A tryptophan on a loop marks one edge of this binding site, which runs across helices to a patch of strands. The target is an acetyltransferase (GNAT) domain-containing protein from an unclassified Sphingomonas, and the binder is a 63-residue minibinder. All structures and outcomes here are model predictions, and experiments might disagree.

Target: MAMIPVDLPPALVAQGIALRQERDDDILFLTELYASTRAGELELLPHWTDSDKAAFVVQQFAAQRHHYRTTLTDVHFAVVEHGGQPIARLYVQLRRNAMQLIDITLRPERRGAGLGSALITAVIDSAVRRRLDVGLFVERYSAALPLYRRLGFTTLAEHDIYLEMERRQDAGQLKTAS

Starting binder: MNEKEKAKDSDKIFEELYKEFVERYGHVDEETKKFFRKLIKIAIDNGSSPEIVEYLLRFIFPR

Backbone model:
Amino acid sequence: MAMIPVDLPPALVAQGIALRQERDDDILFLTELYASTRAGELELLPHWTDSDKAAFVVQQFAAQRHHYRTTLTDVHFAVVEHGGQPIARLYVQLRRNAMQLIDITLRPERRGAGLGSALITAVIDSAVRRRLDVGLFVERYSAALPLYRRLGFTTLAEHDIYLEMERRQDAGQLKTAS
Amino acid sequence: MNEKEKAKDSDKIFEELYKEFVERYGHVDEETKKFFRKLIKIAIDNGSSPEIVEYLLRFIFPR
Repeated sequence: MAMIPVDLPPALVAQGIALRQERDDDILFLTELYASTRAGELELLPHWTDSDKAAFVVQQFAAQRHHYRTTLTDVHFAVVEHGGQPIARLYVQLRRNAMQLIDITLRPERRGAGLGSALITAVIDSAVRRRLDVGLFVERYSAALPLYRRLGFTTLAEHDIYLEMERRQDAGQLKTAS
Repeated sequence: MNEKEKAKDSDKIFEELYKEFVERYGHVDEETKKFFRKLIKIAIDNGSSPEIVEYLLRFIFPR
């Protein structure tokens, strides 16, 4: 089994943040995490019962999980822990010329306090050390767009509900004249 | 409409929506199609537009 190709900075490690491979017994945590990202779309279905909404989201997550494991190669499915407790998922894929950030999702109570930015920065730094760009797809109206742009991502293409973005490994560096 | 007629309508609706999905995202494997059928059936059983459900399926497959 290959090591997760993301190195956490000492400051996060000192706070008790760690990465580990996802395990089968994470399934309840991961399902709850996925459900937390779907609340807005479920508002389109106001007359569904809570039970039917939950069943839909469970099936939606199961489909995504199956898709990632059957169609993508060289994906590291990491769980982020704080003090031994799972607080996020962080999925990265190594490609020939890029590290792809497949997914980063934090528990709702961990959002808005800089942890997401710190984790994305760790991915960026790890990719730069490997001489790789970083790629990702982000939902068109995601609140994360200003953050990605601030970190040097630019839009390569628009694909329906997603923006395809890239950060080149030399973004934010002064280039030496040759 | 009895359960058999609903099931036939559900399959027909699924095939139409899957054709549109394929044009946008390409084919998926048979296991994923089974998940899509379940999701469409949930929408039909709740009286919702299957087109809204197809929109929600798009959040599963970032490229």

Each candidate edits the working design, the best binder so far, and is compared with it.

## Candidate 1

Q: What does R24N + T32S do?

A: It gives a predicted loss. Binder R24, in helix 1, only grazes target D160, and T32, in helix 2, grazes target H66. The variant cannot be placed reliably, which such marginal contacts do not explain.

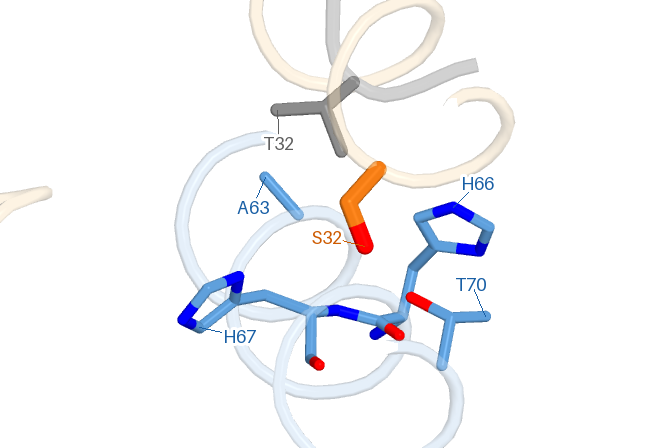
T32S overlaid on the earlier pose near target H66, with the old side chain gray, the new orange and target residues blue. Dashes in these pictures mark polar contacts in a single prediction; the description keeps to bonds found in a majority of the models.

## Candidate 2

Q: How does L56K fare?

A: A loss is predicted. The helix 3 leucine lies against target E41 and F56, and with lysine the binding pose becomes uncertain. A charged tip may suit the phenylalanine poorly, despite the nearby glutamate.

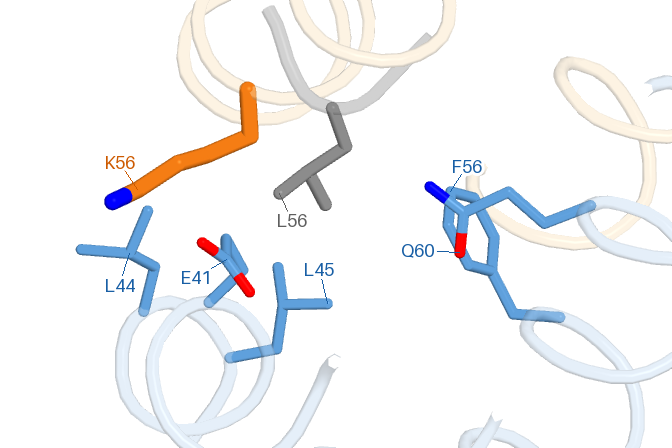
L56K overlaid on the earlier pose near target E41 and F56.

## Candidate 3

Q: What about T32Y + N46F?

A: The pair brings a predicted loss, with no dependable pose. Binder N46, in helix 2, touches target W48 and hydrogen-bonds to target D52. Phenylalanine cannot make that bond, though the bulky tyrosine at 32 could also be responsible.

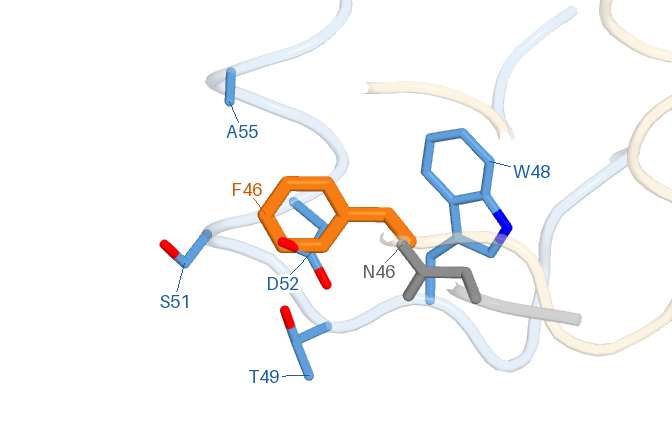
N46F overlaid on the earlier pose near target W48 and D52.

## Candidate 4

Q: What follows from L56M + F59R in helix 3?

A: A large predicted gain, making this the working design. Methionine keeps leucine's contact with target F56 and reaches target W48. Binder F59 rested against target R38, E41, E139 and I161; arginine now forms salt bridges with both glutamates, although it sits near the like-charged R38. Charge pairing and a flexible hydrophobic chain may both help, but their shares cannot be separated.

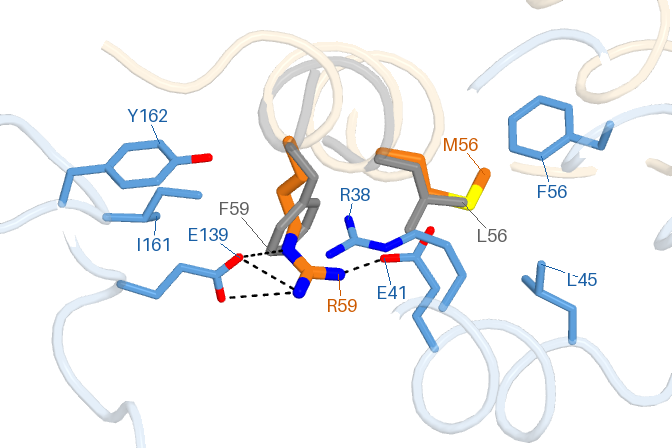
L56M + F59R among target R38, E41, F56 and E139.

## Candidate 5

Q: How does P62L + R63Q affect the binder's tail?

A: The result is a large predicted loss. Binder P62 touched target Y162, while R63 touched target F137 and hydrogen-bonded to H159. Neither replacement holds a steady contact, and the pose shifts. Proline's rigidity may have positioned the tail.

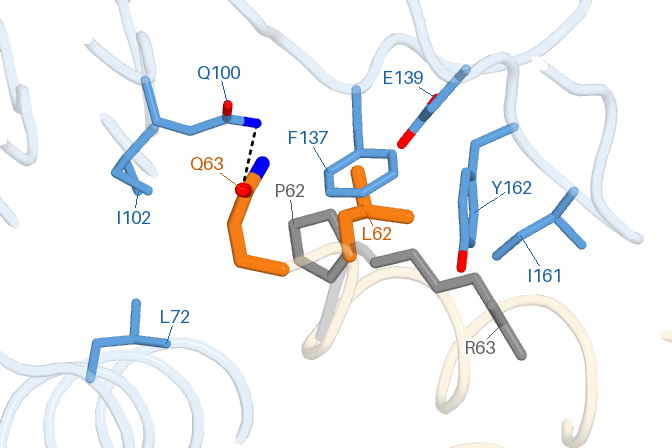
P62L + R63Q near target F137 and Y162.

## Candidate 6

Q: And I60T + R63Q?

A: Predicted binding suffers a large loss. Binder I60, in helix 3, sits against target Q60, A63 and Q64. Threonine gives up A63 but hydrogen-bonds to target R38 and Q60, while the glutamine bonds to target Q100 and the I102 backbone. The new bonds may not repay the reduced hydrophobic packing.

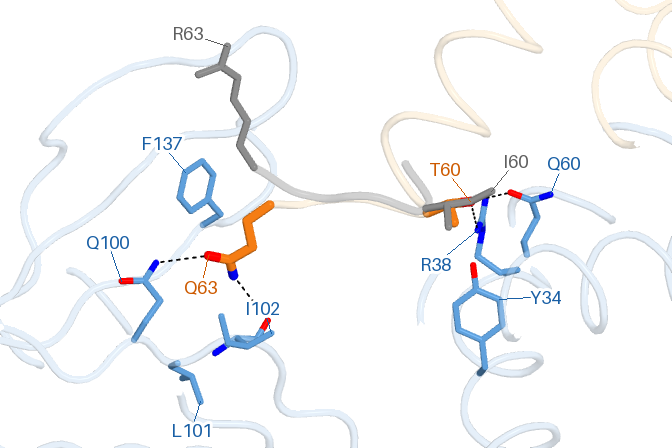
I60T + R63Q near target R38, Q60, Q100 and I102.

## Candidate 7

Q: What happens with K38F + R59F?

A: A large loss is predicted, and the pose is unresolved. Binder K38, in helix 2, had touched target Q59. Restoring phenylalanine at 59 removes the charge that paired with target E41 and E139, a plausible cause that is not isolated here.

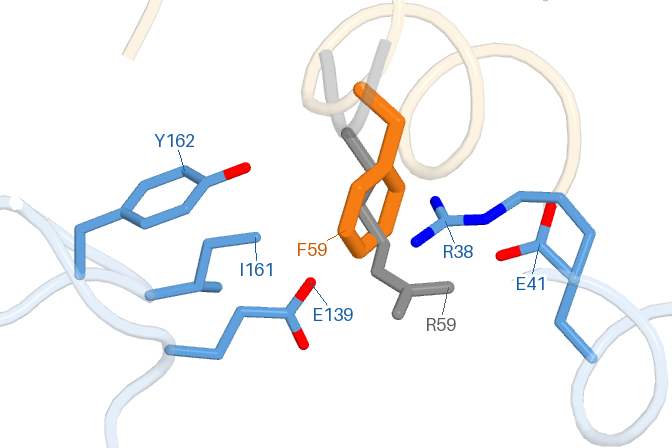
R59F overlaid on the earlier pose near target E41 and E139.

## Candidate 8

Q: How does helix 2 take K38R + L39N?

A: With a large predicted loss. Arginine keeps lysine's contact with target Q59. Binder L39 covered target F56, Q59 and Q60; asparagine stays against F56 and hydrogen-bonds to Q59, while binder I42 loses F56. That ring probably prefers nonpolar neighbors.

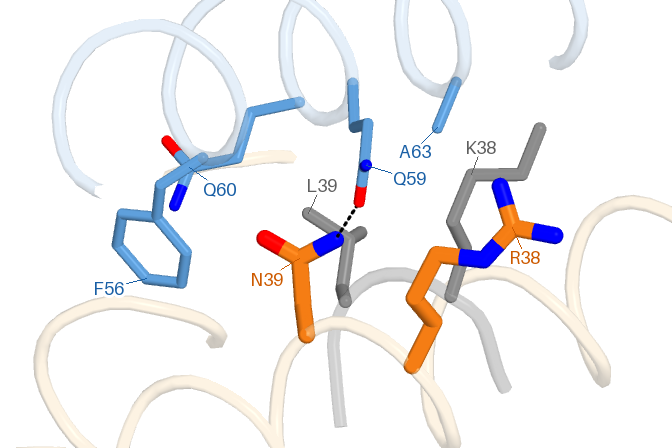
K38R + L39N near target F56 and Q59.

## Candidate 9

Q: What does R63Q do alone?

A: It yields a predicted gain and joins the working design. The terminal residue leaves target H159, keeps F137, and hydrogen-bonds to Q100 and the backbones of L101 and I102. An amide both donates and accepts hydrogen bonds, which seems to suit these strands. By inference, P62L and I60T drove the losses in candidates 5 and 6.

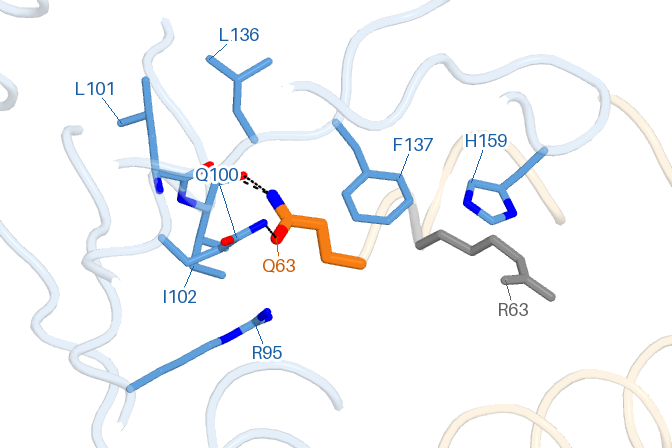
R63Q beside target Q100, L101, I102 and F137.

## Candidate 10

Q: Where does Q63V lead?

A: To a predicted loss. Valine still touches target I102 and F137 but makes none of glutamine's hydrogen bonds, suggesting that packing alone offers less here.

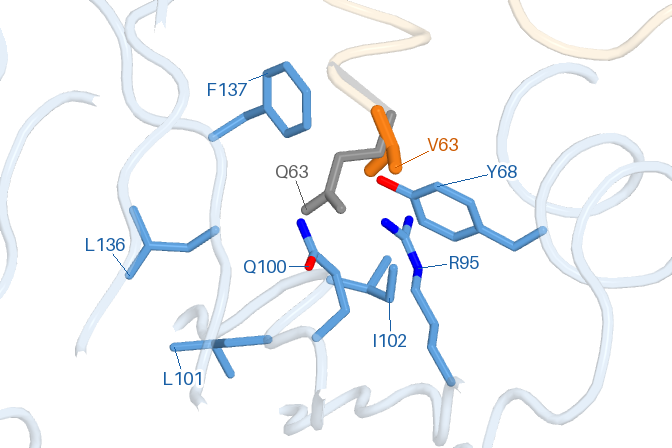
Q63V beside target Q100, I102 and F137.

## Candidate 11

Q: What comes of Y25H + N46D?

A: A large predicted loss, without a trustworthy pose. Binder Y25, in helix 1, had bonded to target H67 and touched T71, which a shorter histidine may not reach. Aspartate at 46 could also repel target D52, the asparagine's former partner.

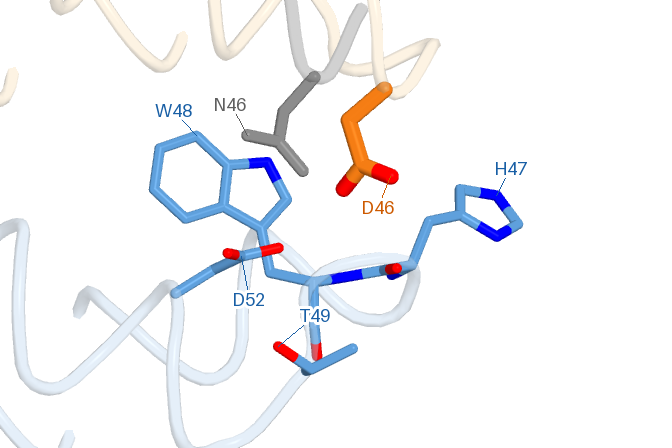
N46D near target W48 and D52.

## Candidate 12

Q: How about E31K + F35Y in helix 2?

A: The prediction is a large loss. Both positions still touch target H66, and tyrosine keeps phenylalanine's contacts with target A62 and A63. A few contacts vanish elsewhere, including binder F21 on target H67, but the local packing does not explain the outcome.

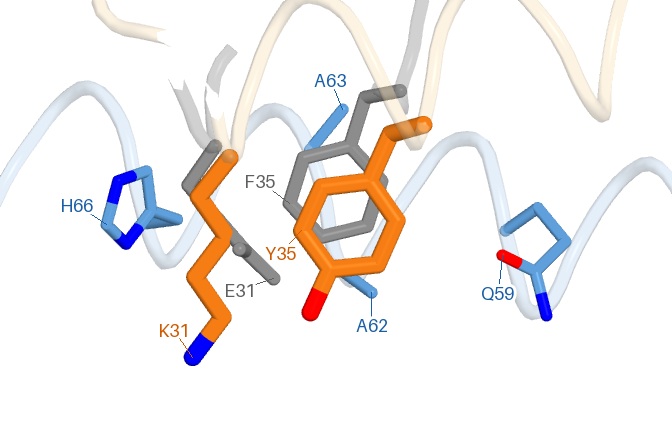
E31K + F35Y near target A62, A63 and H66.

## Candidate 13

Q: What is the effect of T32S by itself?

A: A large predicted loss. Threonine only brushed target H66, whereas serine hydrogen-bonds to it. The contacts leave this unexplained, and an added bond is evidently no guarantee of improvement.

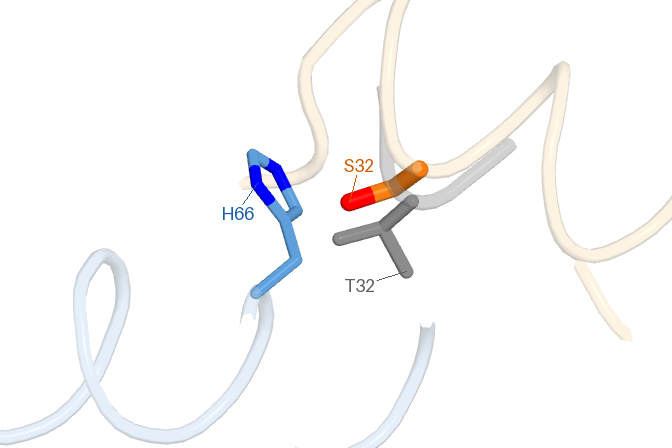
T32S next to target H66.

## Candidate 14

Q: How does R59W + Q63F perform?

A: These aromatics produce a large predicted loss. Tryptophan lies against target R38, E41 and I161 without arginine's salt bridges. Phenylalanine keeps only target F137 from glutamine's set of partners. Both sites lose polar pairing, so either may contribute.

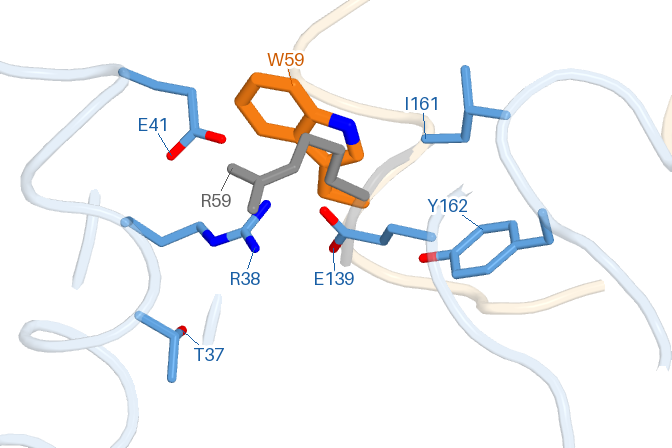
R59W among target R38, E41, E139 and I161.

## Candidate 15

Q: What results from M56V + R59A?

A: The predicted loss is large, and no clear pose emerges. Binder M56 spanned target E41, L45, W48 and F56, probably too far for valine. Alanine, meanwhile, cannot bridge target E41 and E139.

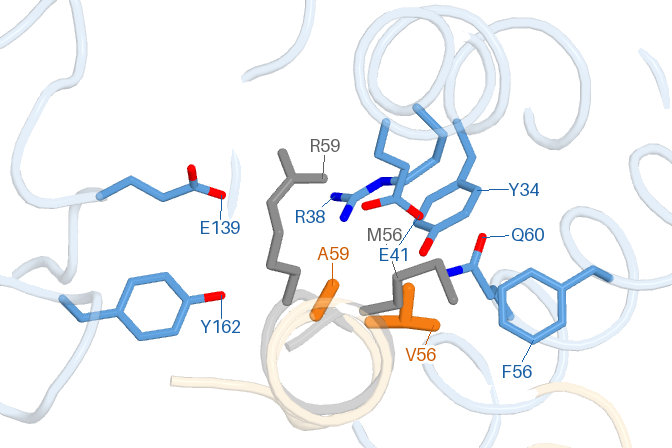
M56V + R59A overlaid on the earlier pose near target E41, F56 and E139.

## Candidate 16

Q: What does Y25H + L39K bring?

A: A large predicted loss and an uncertain placement. Histidine again replaces the tyrosine on target H67 and T71, while lysine puts a charge where leucine covered target F56. Either could be costly.

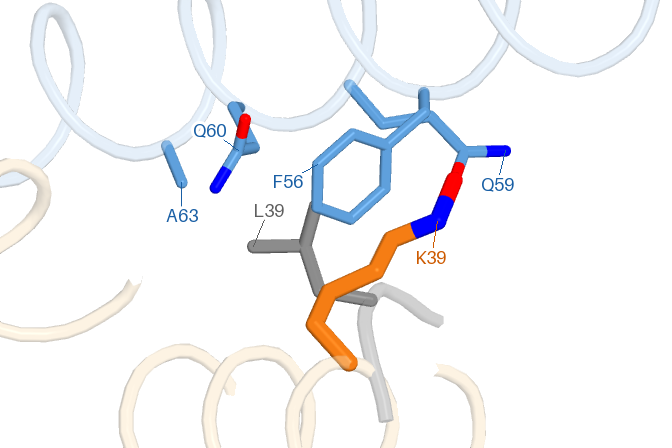
L39K near target F56, Q59 and Q60.

## Candidate 17

Q: How does A43K + R59Q turn out?

A: As a large predicted loss, with no reliable pose. Binder A43, in helix 2, fits against target W48 and F56, where lysine may be too big. Glutamine at 59 is polar but lacks the charge to pair with target E41 and E139.

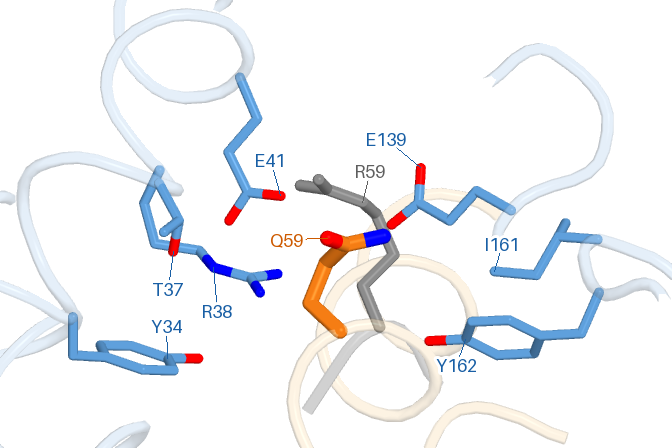
R59Q overlaid on the earlier pose near target E41 and E139.

## Candidate 18

Q: What does F61W do in the tail?

A: It incurs a large predicted loss. Tryptophan keeps phenylalanine's contacts with target A63 and H67 and adds Y68, while binder M56 loses target E41. The larger ring may nudge helix 3, though the contacts give no firm explanation.

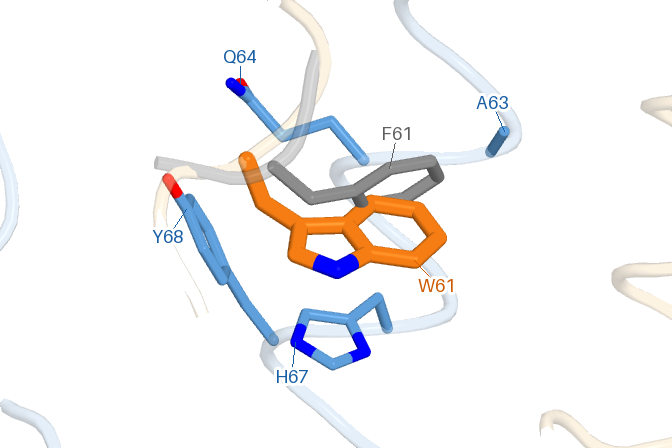
F61W beside target A63, H67 and Y68.

## What this target wants

The best design overall is candidate 9, carrying L56M + F59R + R63Q. It shows a large predicted gain over the start and a confidently modelled interface.

Final binder: MNEKEKAKDSDKIFEELYKEFVERYGHVDEETKKFFRKLIKIAIDNGSSPEIVEYMLRRIFPQ

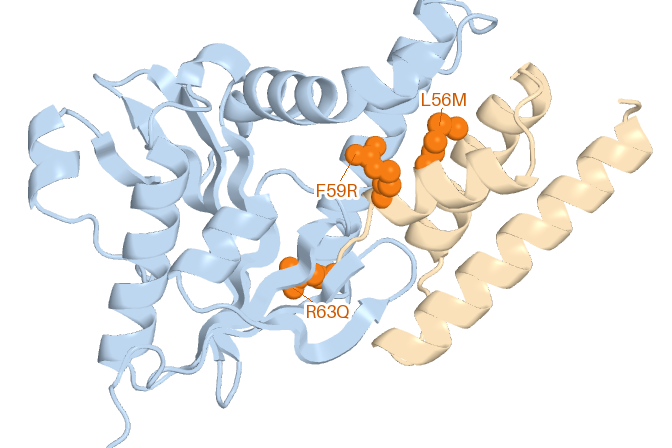
The final complex, with the target pale blue, the binder pale orange and the side chains changed from the start as orange spheres.

The predictions favor nonpolar cover for target W48 and F56, supplied by binder L39, I42, a small A43 and a long, flexible M56. Beside that patch, binder N46 offers target D52 a neutral hydrogen-bond partner. Binder F21, Y25, F35 and F61 line the target helix around A63, H66 and H67, with binder I60 packing alongside and P62 resting on target Y162.

They also favor matched polar groups: arginine at binder 59 for target E41 and E139, and glutamine at binder 63 for target Q100 and the neighboring backbone. Support for the arginine comes only from paired edits, whereas the glutamine is tested alone.

The predictions argue against charged or polar side chains on target F56, removing the positive charge at binder 59, enlarging binder F61, and trimming binder T32 to serine. Extra hydrogen bonds or ring contacts do not by themselves make a better predicted binder.